Side-chain recognition between a minibinder and an octanoyltransferase

A tryptophan in a loop, just beyond two lysines, is the landmark of this site on an octanoyltransferase from Atribacterota. The site also includes a short strand, a helix bearing valine, histidine and leucine, and loops rich in charged residues. The binder is a helical miniprotein of 71 residues. All structures and binding effects described here are computed, not measured.

Target sequence: MYTLPVVILPQVDYQKTWQLQLIFLESIIQNNYPGIFFILEHNPVFTLGRNGKPGHLLISEELLNEQGIALYEVERGGDITYHGPGQIVGYPMVNLNFWKKDVHLFLRNLEETLIQFLSQFHLSAFRLPPYTGVWVNSDKPEKIAAIGIAVKKWVTYHGFALNISTDLKPFTFIIPCGIADKGVTSLSKIVERYFSKEERMIMKRRLMEEFSHIFSIPLKEIDPYPFEKWFLTQDTATLLHEMNYS

Starting binder: MTPEQEAALEELIEILGEVLPEEALEKLTPEHIQKLFIIFYYVKVNVDISQEELKEHMKNVAEELIARSEQ

The two are predicted to dock like this:
Amino acid sequence: MYTLPVVILPQVDYQKTWQLQLIFLESIIQNNYPGIFFILEHNPVFTLGRNGKPGHLLISEELLNEQGIALYEVERGGDITYHGPGQIVGYPMVNLNFWKKDVHLFLRNLEETLIQFLSQFHLSAFRLPPYTGVWVNSDKPEKIAAIGIAVKKWVTYHGFALNISTDLKPFTFIIPCGIADKGVTSLSKIVERYFSKEERMIMKRRLMEEFSHIFSIPLKEIDPYPFEKWFLTQDTATLLHEMNYS
Amino acid sequence: MTPEQEAALEELIEILGEVLPEEALEKLTPEHIQKLFIIFYYVKVNVDISQEELKEHMKNVAEELIARSEQ
Repeated sequence: MYTLPVVILPQVDYQKTWQLQLIFLESIIQNNYPGIFFILEHNPVFTLGRNGKPGHLLISEELLNEQGIALYEVERGGDITYHGPGQIVGYPMVNLNFWKKDVHLFLRNLEETLIQFLSQFHLSAFRLPPYTGVWVNSDKPEKIAAIGIAVKKWVTYHGFALNISTDLKPFTFIIPCGIADKGVTSLSKIVERYFSKEERMIMKRRLMEEFSHIFSIPLKEIDPYPFEKWFLTQDTATLLHEMNYS
Repeated sequence: MTPEQEAALEELIEILGEVLPEEALEKLTPEHIQKLFIIFYYVKVNVDISQEELKEHMKNVAEELIARSEQ
């Protein structure tokens, strides 16, 4: 049994966080480390996964720039999606050699983590195969959390995005997963209230606890300061040394 | 079944023939194949994973399903 370090970061840039994942991915692979779990929120961004089609973005690049929304093509499974303030994003980078070499179970456990977390708000969330993610409202399913990962040398990266108080307007600019008759929602929309940054911080820790329970992986929250410094300096060697990931 | 699902099933059958010994292939029931296809398709759609790792994953799942059936 091993302990997985967890870093809670503030609202951060997607591109730099993507670089951070690739840096730690290489270190975990080369040194056979157990992994690291990042929990955070992003500045507004669209990401297009491996199954994405450019035609699923419904607005021009010029309008994207006017909205202040970046666009990146990335490794994860799935189609186009949105990240922005109020959405809790989790990147459980797990070396599956330390857990189970079972990618399907990993995804099922991410779904279960989110379902069990949402049950604390009296939501009966569910899976909707073959579509990824976590859904609500069985009469007209709406996605409340998106899930898409990549695996390299049995190390996972990317992860999940849970809509707490996310601005849902940007989702109207895309056709997510090519599923025109299914919507997107948030916890705030369902329970008709806004959740503050402080409330979302509490939720991030409750998600950590639920993840730890469902995966049977003990977590240890660690000091975010080396990462916050890295976002400013881009000094990767210092970060890896301070985290013992060099 | 969609054309994408039909192609995925053909790919799964090729993988199983490649990664399992004949003894194990003989133990696979239609119910096993159905479960393997659901798992394979779900991973294929939702995960960016190498072909080598996907084959190893499907071998592991198939062996586990067979082992459970023998208990």

The binder's third helix lies against the target's helix, its following loop makes backbone hydrogen bonds with the target's strand, and its fourth helix meets the landmark, Trp154. Each mutant is made from the best design so far, the incumbent, and compared with it. Swaps are always in the binder, and residues numbered above 71 are always the target's.

The first mutant, Y42F in the third helix, is predicted to bind more weakly. The ring keeps His104 and Leu107 and gains Pro130 and Thr132, but without its hydroxyl it cannot hydrogen-bond to Glu111. The binder's Tyr41 also leaves Pro130, and either loss may contribute.

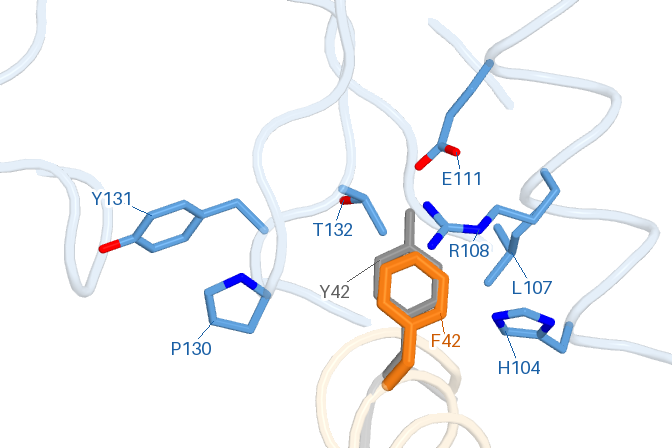
Y42F, with the old side chain in gray, the new in orange, and target residues including His104, Leu107 and Glu111 in blue. Here and below, any dashes link polar atoms that lie close in one sampled model; only those that persist from model to model count as bonds in the text.

For D48V, in the binder's loop, the predicted effect is positive. Valine gives up a salt bridge with the target's Arg50 but still rests against that residue, Arg76 and Ala150, and keeps the backbone bonds to Ile149 and Val151. The binder's Val45 gains a backbone hydrogen bond to the target's Asn51. A small, branched, nonpolar residue may suit this strand-like stretch. The mutant becomes the incumbent.

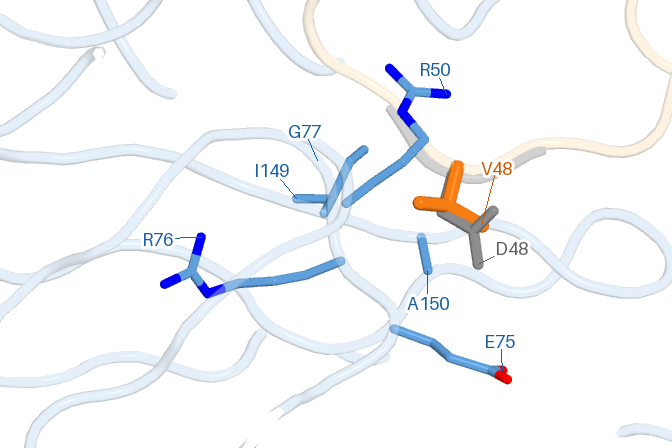
D48V beside the target's Arg50, Glu75, Arg76 and Ala150.

Together, N46S, V48T and E53W are predicted to bind far more weakly. Ser46 trades hydrogen bonds to the Pro130 and Thr132 backbone for contacts with Leu107 and Ile149, while Thr48 adds polar contacts. In the fourth helix, Trp53 loses glutamate's hydrogen bonds to the Lys153 and Trp154 backbone, and the binder's Glu56 loses its salt bridge with Lys101. This mutant alone cannot apportion the blame.

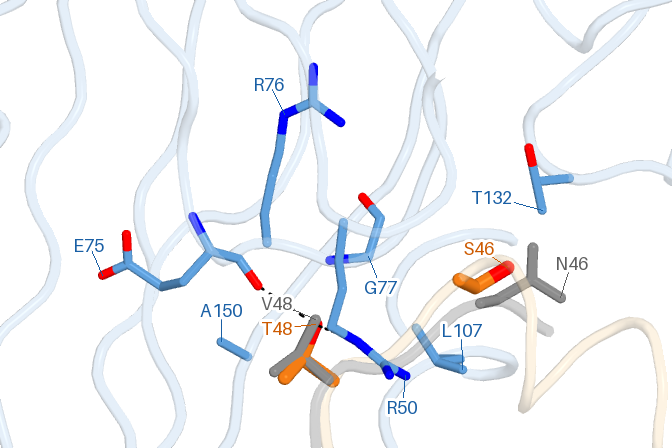
V48T and N46S with the target's Arg50, Glu75, Leu107 and Thr132.

Pairing N46H with V48D has a strongly negative predicted effect. Histidine keeps the hydrogen bond to Pro130 but loses the one to Thr132. Aspartate restores the salt bridge with the target's Arg50, yet it has already proved less favorable here than valine.

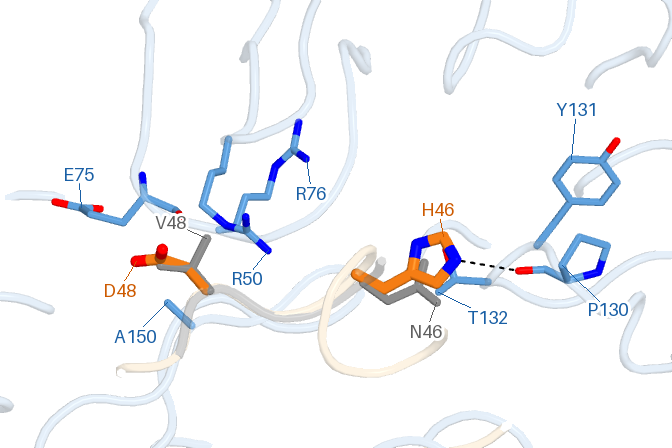
V48D and N46H with the target's Arg50, Pro130 and Thr132.

The mutant carrying V43I and H57Y is predicted to bind more tightly. Residue 43 shifts from His104 to Val103, while Tyr57, in the fourth helix, keeps a hydrogen bond to Asp102 and lies against His104. New backbone bonds join the binder's Val45 to Gly78 and Asn46 to Ile149, suggesting better seating, though neither swap can be credited alone. Both are carried forward.

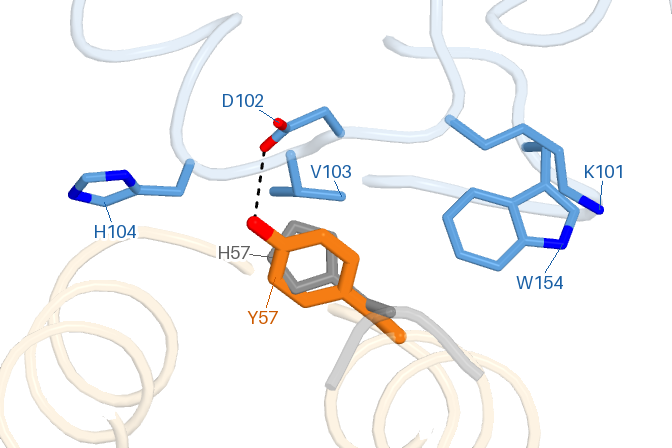
H57Y near the target's Asp102, His104 and Trp154.

With V47A and E53T, predicted binding is about unchanged. Alanine keeps Ile149 but no longer reaches Val103 or Leu107, and threonine touches Trp154 without glutamate's hydrogen bonds. New contacts from the binder's Glu56 and Tyr57 to Trp154 may compensate. The incumbent stays.

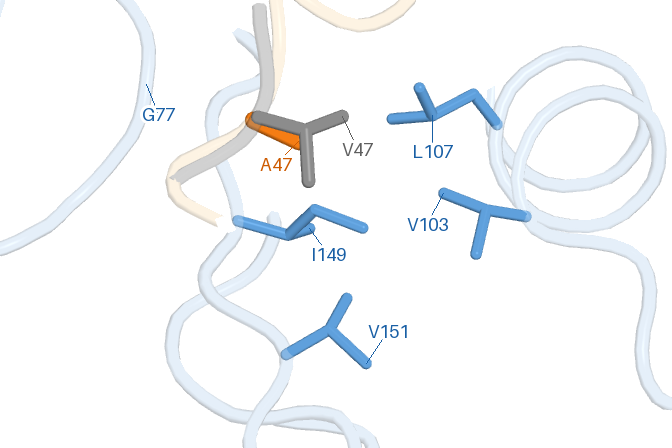
V47A among the target's Val103, Leu107 and Ile149.

Combining Y41L, V48F and I49V gives a large negative predicted effect. Leu41 loses Pro130, Val49 only grazes Val151, and Phe48 finds no new partner for its extra bulk. Thinner packing on either side or crowding at position 48 could be responsible.

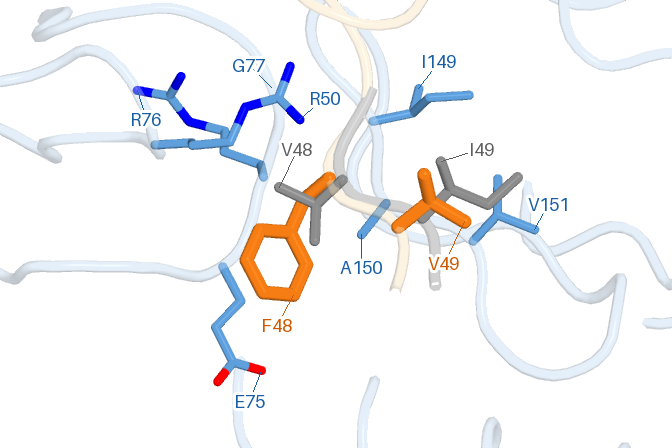
V48F and I49V beside the target's Arg50, Arg76, Ala150 and Val151.

The Y42W and Y57R mutant is predicted to bind much more weakly. It removes the tyrosines that hydrogen-bond to Glu111 and Asp102. The binder can no longer be placed reliably on the target, so there are no new contacts to interpret.

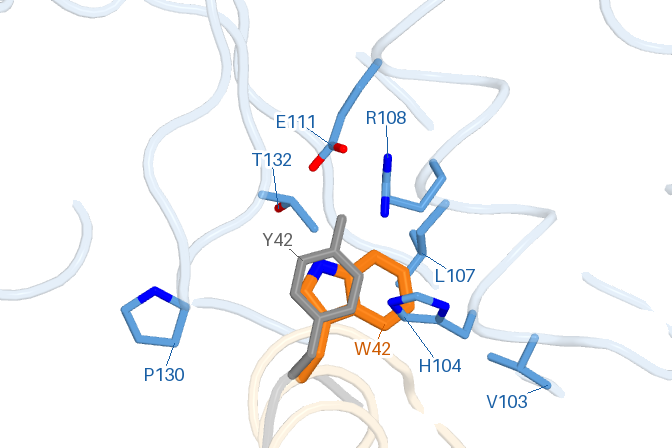
Y42W laid onto the earlier design's pose, near the target's His104, Leu107 and Glu111.

For I49L, in the loop, the predicted effect is negative. Isoleucine rests against Val151, whereas leucine merely brushes Val151 and Val103. The two side chains are the same size, so the position of the branch probably matters.

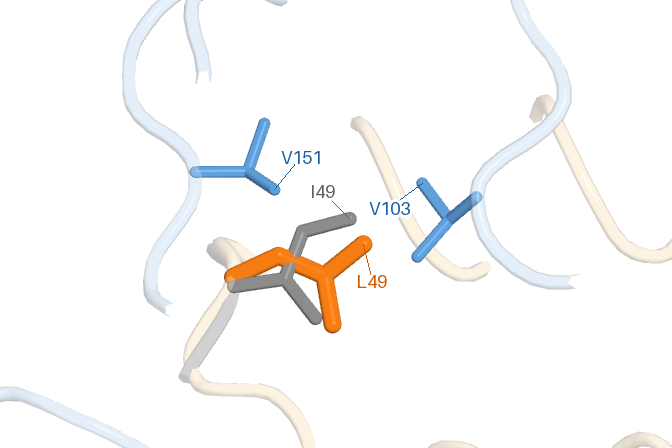
I49L with the target's Val103 and Val151.

I43F leaves the design predicted to bind far more weakly. Both side chains touch Val103, so the contacts do not explain the drop. A rigid ring may simply be too large between the two helices.

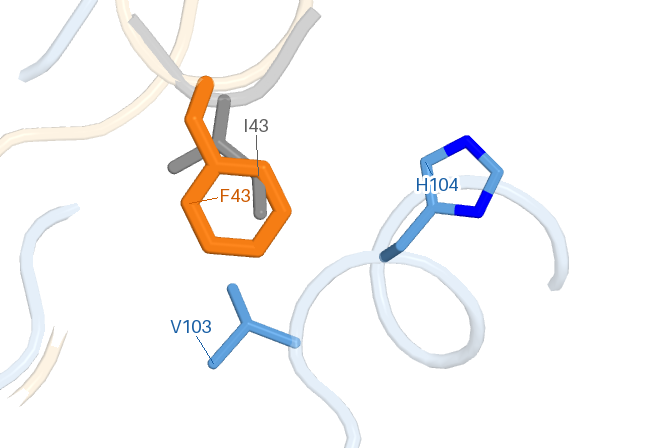
I43F facing the target's Val103 and His104.

On its own, E53W has a strongly negative predicted effect. The indole touches Val103 and Trp154, but the hydrogen bonds to the target's backbone disappear, and the binder's Glu56 parts from Lys101 and Trp154. Since the earlier threonine mutant lacks those hydrogen bonds at no evident cost, bulk and the disturbance of Glu56 are the likelier causes.

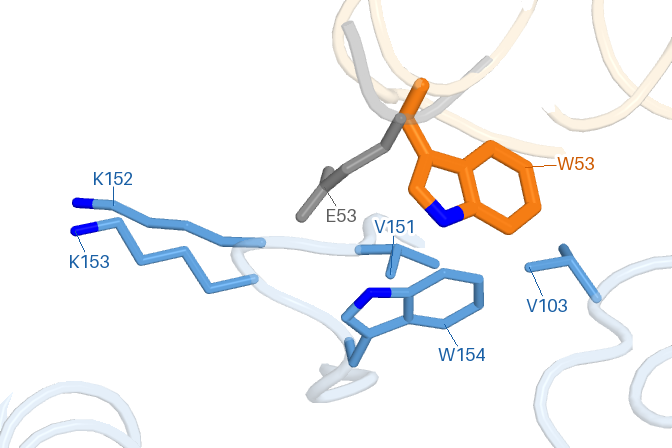
E53W near the target's Val103, Lys153 and Trp154.

A mutant with N46Q, V47S and E53Q is predicted to bind much more weakly. Gln46 adds contact with Leu107, Ser47 loses Val103 and Leu107, and Gln53 touches Lys153 and Trp154 without hydrogen-bonding to them. Similar losses are tolerated with V47A and E53T, which casts suspicion on the longer residue at 46 or on a hydroxyl in nonpolar surroundings at 47.

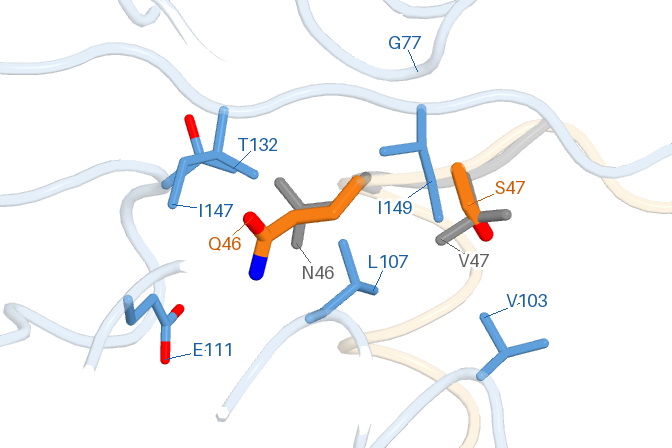
N46Q and V47S among the target's Val103, Leu107, Thr132 and Ile149.

The predicted effect of N46I, I49N and E53D is also large and negative. No dependable bound arrangement emerges, leaving only chemistry as a guide: position 46 loses its amide, a polar group replaces the isoleucine on Val151, and the acid at 53 has a shorter reach.

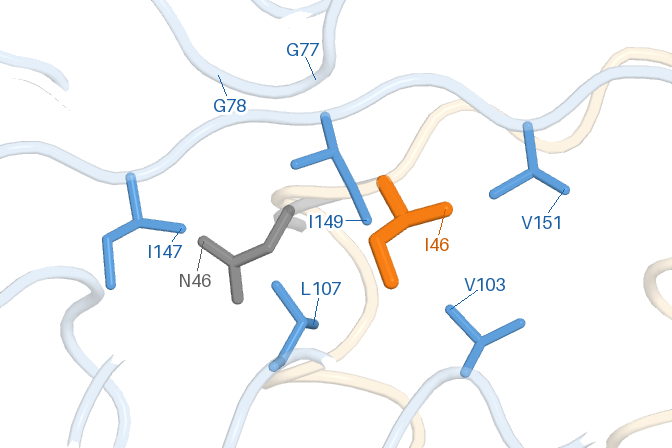
N46I with the target's Gly78, Leu107 and Ile149.

With I38E, V45I and Y57Q, the design is predicted to bind more tightly. Residue 38 has no lasting target contact before or after. Ile45 exchanges backbone bonds to the target's Asn51 and Gly78 for packing against Pro130 and Tyr131, whose rings suit a larger aliphatic partner. Gln57 keeps the bond to Asp102 and adds one to the Val103 backbone, and the binder's Glu56 regains its hydrogen bond to Trp154. The contributions cannot be separated, and all three swaps enter the incumbent.

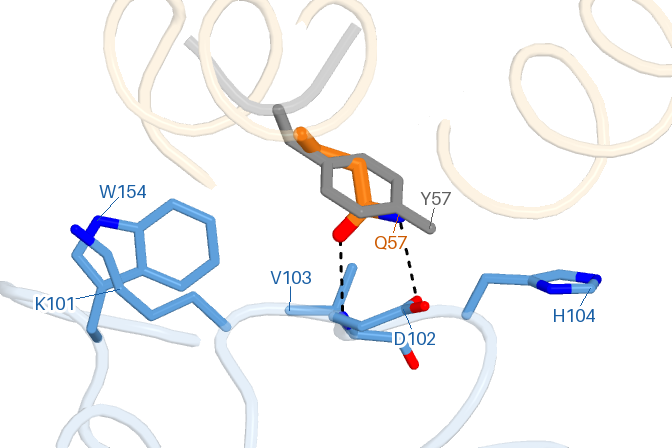
Y57Q beside the target's Asp102, Val103 and His104.

P3E with Y42F has an essentially neutral predicted effect and is not kept. Residue 3, in the first helix, stays clear of the target. Phe42 again loses the Glu111 bond, but it keeps its packing and adds Arg108, and this time the binder's Tyr41 stays on Pro130. The hydroxyl's value seems to depend on context.

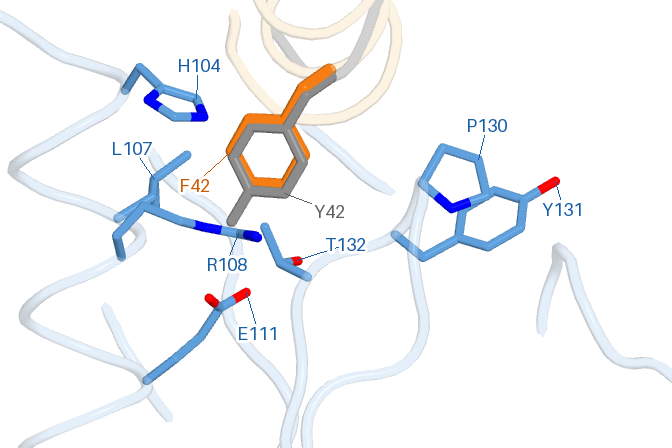
Y42F among the target's His104, Leu107, Arg108 and Glu111.

E56Y and Q57F together leave predicted binding about where it is. Rings lying against Lys101, Trp154, Asp102 and His104 replace a salt bridge and hydrogen bonds, while the binder's backbone bonds to Gly78 and Ile149 return. Gains and losses appear to cancel, and the incumbent stands.

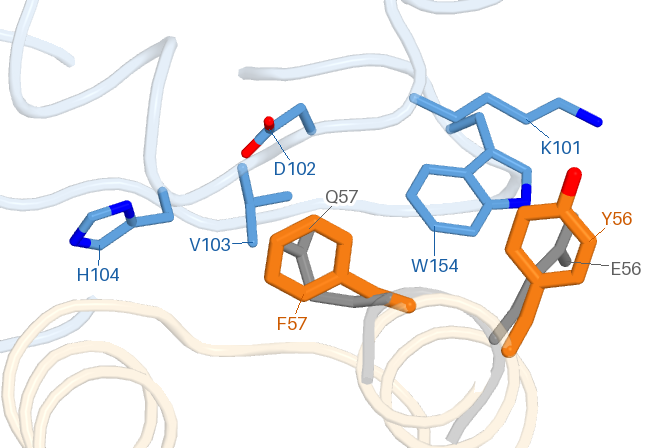
Q57F and E56Y with the target's Lys101, Asp102, His104 and Trp154.

The combination of I43Y, I45T and N46Q is predicted to bind far more weakly. Tyr43 puts a ring against Val103 and hydrogen-bonds to the His104 backbone, Thr45 abandons Pro130 and Tyr131, and Gln46 loses asparagine's hydrogen bonds. The binder's Tyr41 and Tyr42 also leave Pro130, suggesting a general loosening from that target loop.

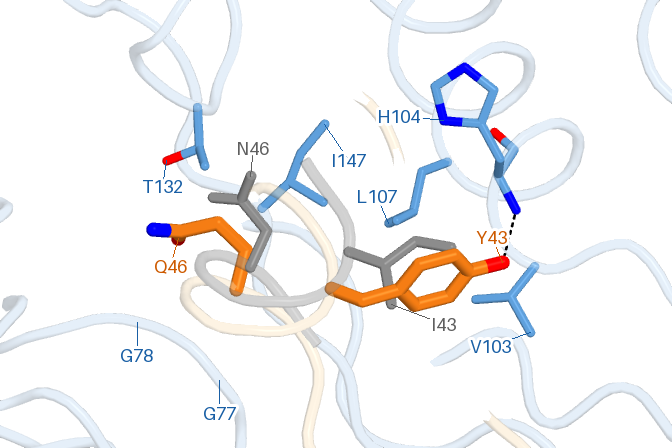
N46Q and I43Y near the target's Val103, His104 and Thr132.

The best design overall carries I38E, V43I, V45I, D48V and H57Q. It is predicted to bind far more tightly than the starting binder, with a confidently modelled interface.

Final binder: MTPEQEAALEELIEILGEVLPEEALEKLTPEHIQKLFEIFYYIKINVVISQEELKEQMKNVAEELIARSEQ

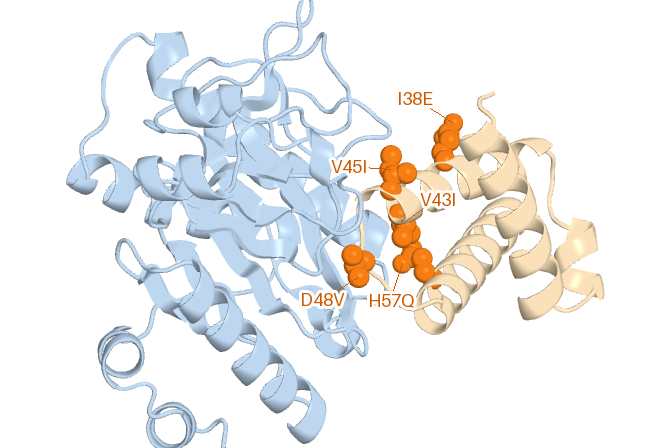
The final complex, with the target in pale blue, the binder in pale orange and the side chains that differ from the start as orange spheres.

The predictions favor a binder whose loop pairs its backbone with the target's Ile149 and Val151, with valine rather than aspartate at 48 and isoleucine at 49. In the third helix they favor tyrosine at 42 against His104 and Leu107, although phenylalanine can be tolerated, and isoleucines at 43 and 45, each adopted alongside other swaps. Asparagine at 46 suits the loop from Pro130 to Thr132, and every mutant replacing it fares far worse, though none changes it alone.

The fourth helix has more latitude. Glutamates at 53 and 56 and glutamine at 57 engage Trp154, Lys101 and Asp102, but a pair of aromatic residues at 56 and 57 is predicted to serve about as well. The clearest things to avoid are large rings at 43 and 53, leucine at 49, and an aspartate kept at 48 merely for its salt bridge.